Researcher: This site on a phosphoribosyltransferase domain-containing protein from Balneolaceae mixes charged side chains, hydrophobic ones and polar backbone, so a binder must make up for the water it displaces from very different groups. Ours is a nanobody, with both chains numbered sequentially rather than by an antibody scheme.

The target: MKLSDHEHAVCTSCLNEKFEEAWSRKSFSSSGVLLPEGITIQHALWNFDKGGHLQELLHQLKYNRLTGVGVDLGRQLGKSLLRNSLFTERIKSEKVTLIPVPLHAKKRRMRGYNQAFHIAKGVSEVTGLHIIKQDAVLRNKNTSTQTGFSIEKRRKNIEGAFDVVSISAIEDAVCVIVDDVFTTGATTFELAANLKKAGSKEIIIATVAQA

The starting nanobody: EVQLVESGGGLVQPGGSLRLSCAASGRTSSIAAMAWYRQAPGKGRELVAGIFRGGVTGYADSVKGRFTISRDNAKNTLYLQMNSLRPEDTAVYYCAAALPGEGVVWLRDPNSFDYWGQGTLVTVSS

Structure prediction before any mutation:
């Protein structure tokens, strides 16, 4: 039964019955992928189902601006993180921030909608953790002139697809990367490498799904 | 707006116990974290204990095992149970609340907290 008066965009109990949980308190990586140095936990809420229904839901979330669905999925991800003792032990008394994977700069200007941000919003609502300032990490600035960064002589210049602008928010922090799907880890591992170079204490990857 | 009012301070002998309360009012449903801080004369404010909305708690090393933070959501009240009190626990105790926001939540950084109570004095002395 759907509880429409609870301000939910999706029937989360229906999704929990339909989809198989992926995460485990016994494993640092729910997918079994080898984690690069600096990444301590890879946590996905659900595996993709055989019928492709979760994959289709996440595709519609990405392209149909379903912000309320994103927040509801983020709440479920947040609840699963709080049940994962590996996660909760690492955020105690630590400096912690949620980092939604940024959109490519071109896509950000075109549509202005980032599904990872809305998932992170749901995680934040459940856990109480804050989301990093949206301009603290940028994507696809590999040709920057470095002029603004060289003026601030203590800023680290991190090359690659991501640019960490707000180093003080990252330094000595537990960074929780949030995205919709974990597949090979290519995007999240590249972001993690840039966060590690910026001085992150450790990195956790949290996604709604894994392939 | 959030208002925080502490109570339960007083004079207690070493080894004794006190329970501090912090009544929260206003828009309390959005609070992301709450904490107890303390300030002894001539010293800065320091974290005693904190609790995230999700229930994860953190403690200063000096109070770990002696103090317990808890929250009653029905009464919008934060508690600090202080056992085995020592003279060095003498301080003004402050309740603090952090709203959702951008950046970093760090229980040990007082700048993470948006609202503060006026404090309640705890004196541990024979």
């Amino acid at each position: 039964m759907k509880l429409s008066d609870h301000e939910h965009a999706v029937c989360t109990s229906c999704l929990n019955e339909k989809f198989e949980e992926a995460w485990s308190r016994k494993s640092f990586s729910s997918s079994g992928v080898l984690l690069p140095e600096g990444i301590t936990i890879q946590h996905a809420l659900w595996n993709f189902d055989k019928g492709g229904h979760l994959q289709e839901l996440l595709h519609q979330l990405k392209y149909n601006r379903l912000t309320g669905v994103g927040v509801d999925l983020g709440r479920q991800l947040g609840k699963s993180l709080l049940r994962n003792s590996l996660f909760t032990e690492r955020i105690k008394s630590e400096k912690v921030t949620l980092i939604p994977v940024p959109l490519h700069a071109k896509k950000r200007r075109m549509r202005g909608y980032n599904q990872a941000f809305h998932i992170a919003k749901g995680v934040s609502e459940v856990t109480g953790l804050h989301i990093i300032k949206q301009d603290a990490v940028l994507r696809n600035k590999n040709t920057s002139t470095q002029t603004g960064f060289s003026i601030e002589k203590r800023r680290k210049n991190i090359e690659g697809a991501f640019d960490v602008v707000s180093i003080s928010a990252i330094e000595d922090a537990v960074c929780v990367i949030v995205d919709d799907v974990f597949t090979t880890g290519a995007t999240t591992f590249e972001l993690a490498a840039n966060l590690k170079k910026a001085g992150s204490k450790e990195i956790i990857i949290a996604t709604v799904a894994q392939a | 707006e959030v208002q925080l009012v502490e109570s339960g301070g007083g004079l207690v002998q070493p080894g004794g116990s006190l329970r501090l309360s912090c009544a929260a009012s206003g828009r309390t449903s959005s609070i992301a974290a709450m904490a107890w801080y303390r300030q002894a004369p001539g010293k800065g404010r320091e974290l005693v204990a904190g609790i995230f909305r999700g229930g994860v708690t953190g403690y200063a090393d000096s109070v770990k095992g002696r103090f317990t933070i808890s929250r009653d959501n029905a009464k919008n009240t934060l508690y600090l149970q202080m056992n085995s009190l020592r003279p060095e626990d003498t301080a003004v105790y402050y309740c603090a609340a952090a709203l959702p926001g951008e950046g970093v939540v760090w229980l040990r950084d007082p700048n993470s907290f948006d609202y503060w109570g006026q404090g309640t004095l705890v004196t541990v002395s024979s």

Modeller: All structures and binding effects here are computed, not measured. Each mutant is compared with its parent, the best design up to that point.

Researcher: What does Trp106Lys do in the nanobody's CDR3?

Modeller: Predicted binding is greatly reduced. The tryptophan lies against target Lys95, while the mutant has no reliable bound arrangement. Replacing a broad ring with a positive charge beside another lysine probably costs packing and may add repulsion.

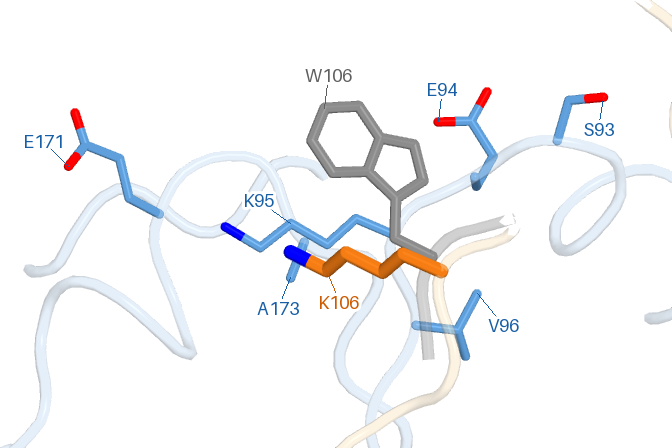
Trp106Lys overlaid on the parent's pose near target Ser93, Glu94 and Lys95, with the old side chain gray, the new one orange and target residues blue. Throughout, dashed lines are the polar contacts of just the one model drawn; the text counts only contacts that most of the models share.

Researcher: And Val104Pro, in the same loop?

Modeller: It is predicted to be very harmful. Valine touches target Lys95 and Ala169, and with proline the binding geometry becomes uncertain. Proline removes a backbone NH and restricts the chain, which may suit this loop poorly.

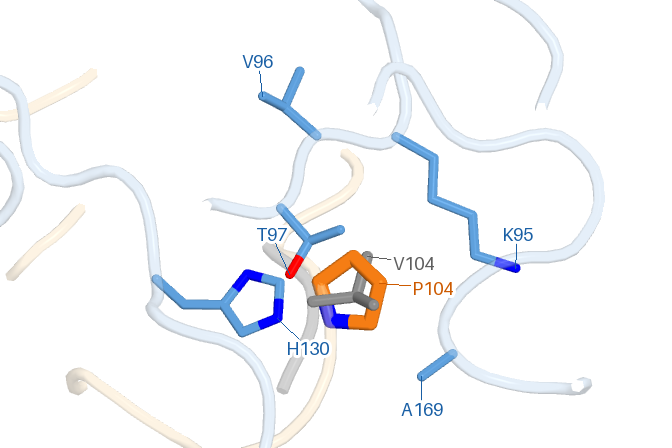
Val104Pro beside target Lys95, Thr97 and Ala169.

Researcher: What about Val105Ile?

Modeller: Predicted binding is greatly improved, and this becomes the parent. Isoleucine keeps the backbone hydrogen bond to target Val96 and the contact with His130, and also reaches target Leu129. Binder Trp106 gains a hydrogen bond to the backbone of target Ser93. The extra carbon seems to fill hydrophobic space without upsetting the backbone pairing.

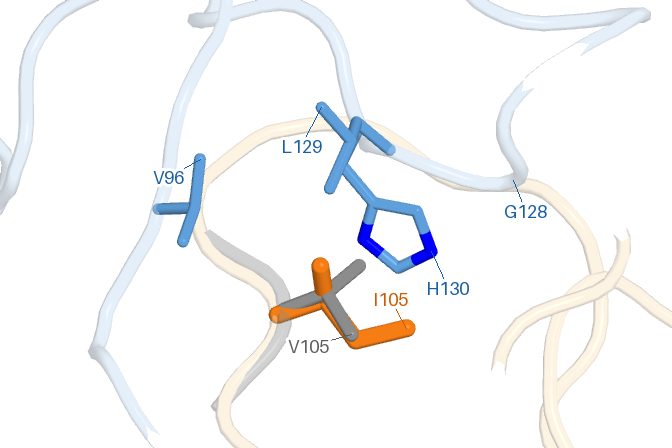
Val105Ile with target Val96, Leu129 and His130.

Researcher: How does Leu99Thr+Val104Thr fare in CDR3?

Modeller: Predicted binding falls sharply. Position 99 loses its backbone hydrogen bond to target His130. Thr104 keeps valine's contacts, touches His130 and hydrogen-bonds to target Thr97. Despite some gains elsewhere, binder Gly103 loses its bonds to target Thr97 and Ile131, and binder Gly54 its bond to target Thr127. The new contacts apparently cannot repay the lost backbone bonds, though neither mutation can be blamed alone.

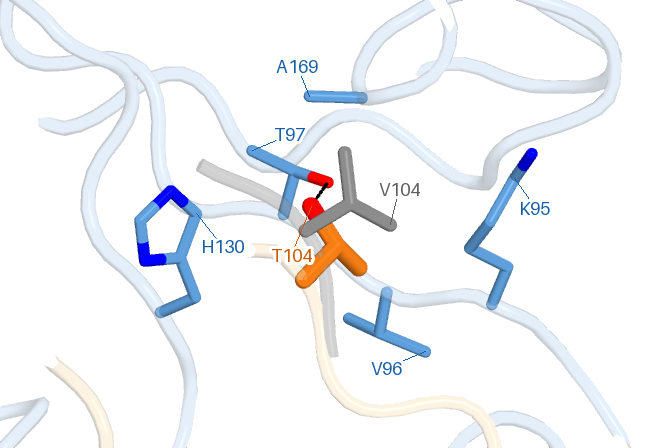
Val104Thr among target Lys95, Thr97, His130 and Ala169.

Researcher: And Gly58Asp+Gly103Val, spanning CDR2 and CDR3?

Modeller: The pair is predicted to be harmful. Asp58 turns a faint contact with target Ser93 into a hydrogen bond, but Val103 gives up glycine's bonds to target Thr97 and Ile131 and only brushes His130. Binder Val56 also leaves target Thr88 and Lys92. Position 103 may need glycine's flexibility, although the pair does not isolate that.

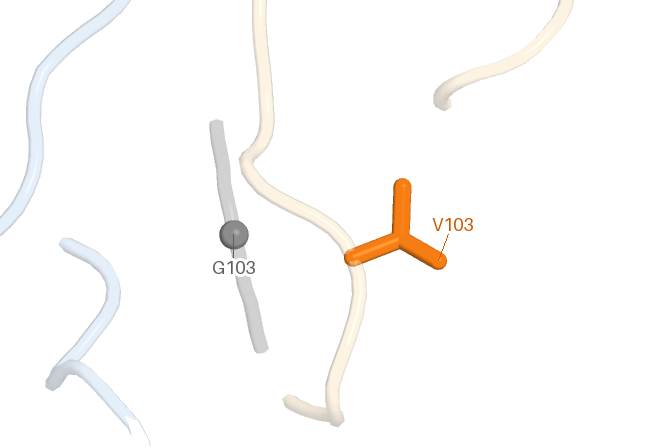
Gly103Val, with the parent overlaid on the mutant's pose.

Researcher: What happens with Glu102Trp?

Modeller: Predicted binding is much reduced. This CDR3 glutamate rests against target Lys133, and the mutant cannot be placed with confidence. Lost charge attraction or excess bulk could be responsible.

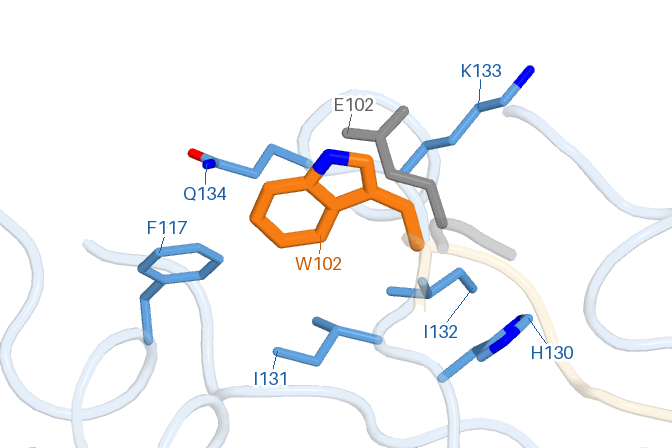
Glu102Trp overlaid on the parent's pose near target Ile131, Ile132 and Lys133.

Researcher: What does Trp106Lys do with Ile105 beside it?

Modeller: It is again predicted to be very harmful. In this parent, tryptophan contacts target Glu94 and Lys95 and bonds to the Ser93 backbone. Lysine yields no dependable complex, so Ile105 does not appear to compensate.

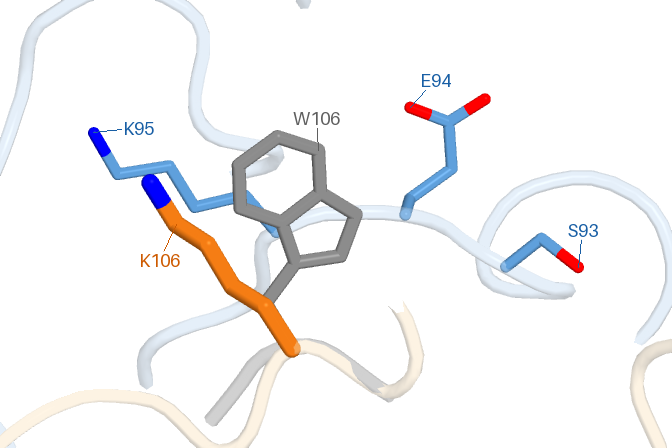
Trp106Lys overlaid on the parent's pose beside target Ser93, Glu94 and Lys95.

Researcher: And Arg27Leu+Thr57Ile?

Modeller: Predicted binding is improved, and both mutations join the parent. Position 27 in CDR1 has no stable target contact with either side chain, and position 57 in CDR2 only grazes target Lys92 before and after. The contacts do not explain the gain or show which mutation supplies it.

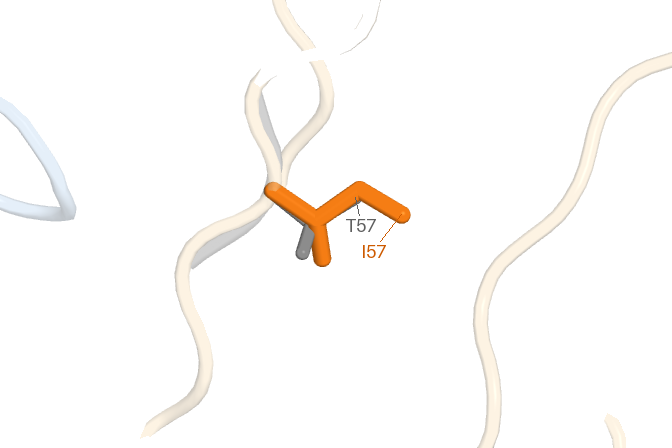
Thr57Ile in close-up.

Researcher: What about Pro100Leu+Trp106Lys?

Modeller: Together they greatly reduce predicted binding. In the parent, Pro100 of CDR3 skims target His130, while Trp106 engages target Ser93, Glu94 and Lys95. The mutant has no trustworthy placement. Losing tryptophan could account for that, so this says little about Leu100.

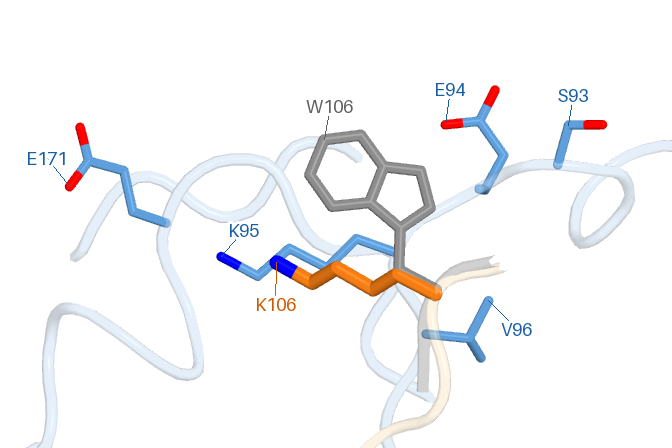
Trp106Lys from the double mutant, overlaid on the parent's pose near target Ser93, Glu94 and Lys95.

Researcher: And Trp106Lys alone on this parent?

Modeller: Predicted binding drops steeply here too. No convincing arrangement replaces the ring's contacts with target Ser93 through Lys95, so lysine is damaging without any change at position 100.

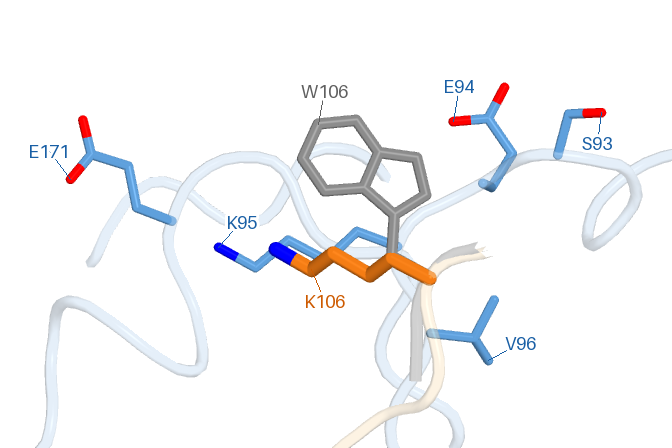
Trp106Lys overlaid on the parent's pose near target Ser93 through Val96 and Glu171.

Researcher: How about Trp106Leu?

Modeller: It is predicted to be very harmful as well, and the bound geometry is again unresolved. Leucine is uncharged, so repulsion cannot be the whole explanation at this position. It lacks both the flat ring that meets target Glu94 and Lys95 and the ring NH that can bond to Ser93.

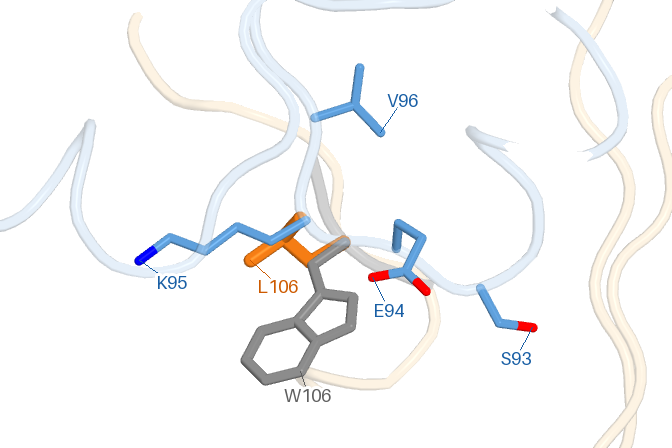
Trp106Leu overlaid on the parent's pose near target Ser93, Glu94 and Lys95.

Researcher: What does Val104Pro do on the current parent?

Modeller: Predicted binding is reduced. This time proline keeps valine's contacts with target Lys95 and Ala169 and adds His130, but binder Gly103 loses its hydrogen bond to target Thr97. That suggests a cost in backbone geometry more than in packing.

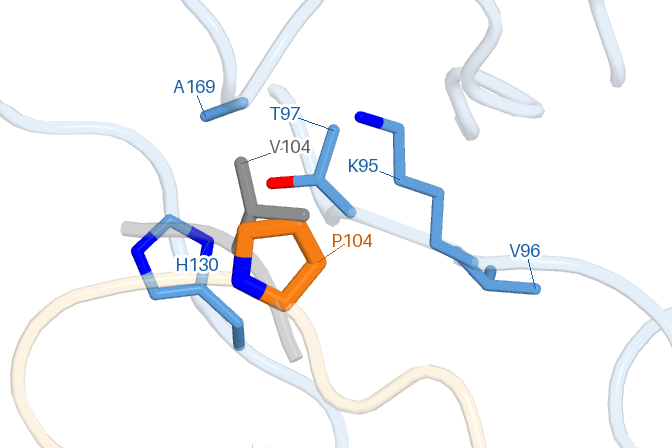
Val104Pro with target Lys95, Thr97, His130 and Ala169.

Researcher: And Pro100Leu alone?

Modeller: It is predicted to be helpful and is carried forward. Where proline only skims target His130, leucine also lightly touches Ser124, Glu125 and Gly128. Binder Gly101 trades a bond to target His130 for backbone pairing with Ile131. In CDR2, Gly54 gains a backbone bond to target Val126, and Arg53 meets target Gly128. Releasing proline's constraint may let both loops settle better.

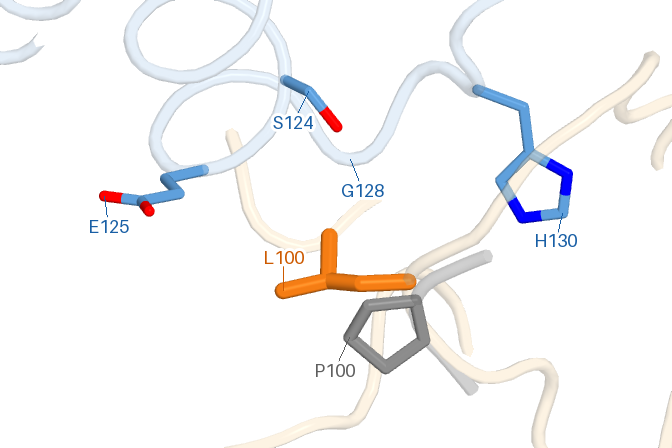
Pro100Leu near target Ser124, Glu125, Gly128 and His130.

Researcher: What comes of Trp106Gln+Leu107Gln?

Modeller: Predicted binding is greatly reduced. The parent's Trp106 holds target Ser93 through Lys95, while its Leu107 scarcely reaches target Lys92. With two glutamines, no reliable complex emerges. This fits the other tryptophan replacements, leaving the role of position 107 open.

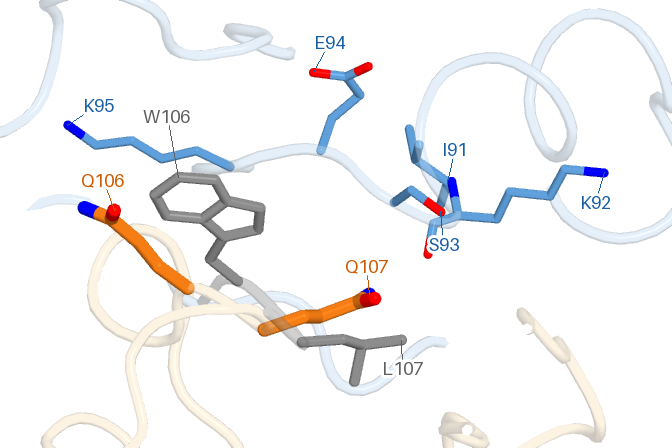
Trp106Gln+Leu107Gln overlaid on the parent's pose near target Ile91 through Lys95.

Researcher: And Arg108Thr, further along CDR3?

Modeller: It is predicted to be very harmful. Arginine only grazes target Ser93, yet with threonine the nanobody shifts, and this position brushes target Lys62 instead. Binder Gly54 loses its bond to target Val126, and binder Glu102 and Val104 lose packing against target Lys133 and Thr97, respectively. Arginine may support the loop's shape, since its direct contact explains little.

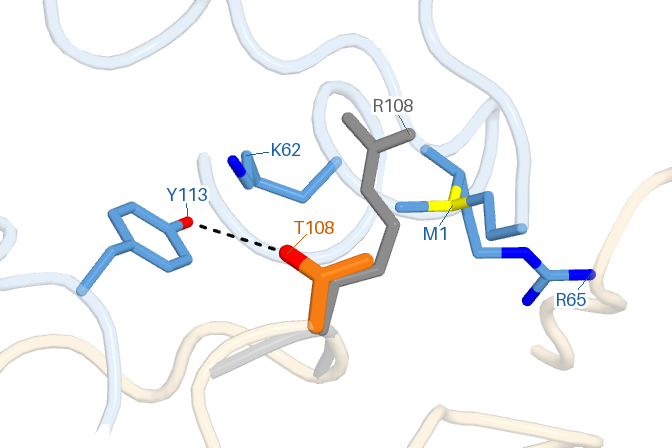
Arg108Thr, with the parent overlaid on the mutant's pose, near target Lys62, Arg65 and Tyr113.

Researcher: What about Gly101Met?

Modeller: Predicted binding is reduced. Methionine lies against target His130 and bonds to it through the backbone, but glycine's pairing with target Ile131 is gone. Glycine probably allows a CDR3 conformation that a side chain makes harder to adopt.

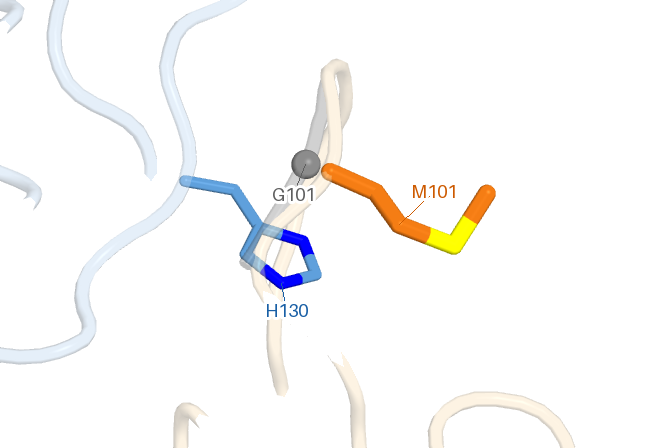
Gly101Met beside target His130.

Researcher: Which design comes out best overall?

Modeller: The one carrying Arg27Leu+Thr57Ile+Pro100Leu+Val105Ile. Its predicted binding is greatly improved over the start, and its interface is modelled with confidence.

Its sequence: EVQLVESGGGLVQPGGSLRLSCAASGLTSSIAAMAWYRQAPGKGRELVAGIFRGGVIGYADSVKGRFTISRDNAKNTLYLQMNSLRPEDTAVYYCAAALLGEGVIWLRDPNSFDYWGQGTLVTVSS

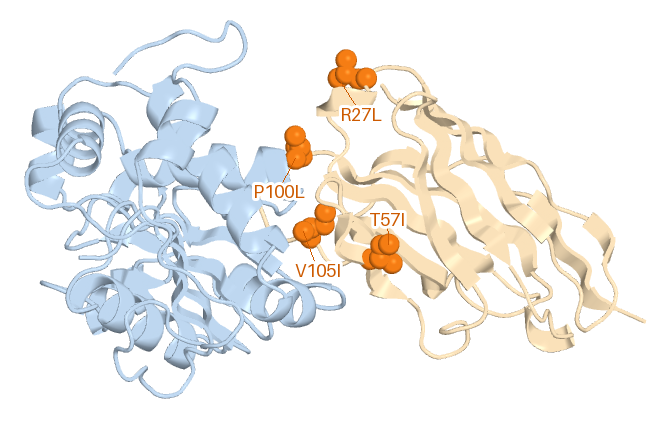
The whole final complex, with the target pale blue, the binder pale orange and the side chains that differ from the start as orange spheres.

Researcher: So what does this target want from a binder?

Modeller: The predictions favor a CDR3 whose backbone bonds to target Val96, Thr97, His130 and Ile131. That goes with glycine at binder position 101 and probably 103, and leucine over proline at 100. For packing, they favor Val104 against target Lys95 and Ala169, Ile105 reaching target Leu129, Glu102 beside target Lys133, and Trp106 along target Ser93 through Lys95. CDR2 adds hydrophobic contacts through Phe52 and Val56 and backbone bonds through Gly54, though these positions are not varied. Binder Leu27 and Ile57 have support only as a pair.

The predictions argue against lysine or leucine at 106, proline at 104, tryptophan at 102 and threonine at 108, and against gaining side-chain contacts at the expense of backbone pairing.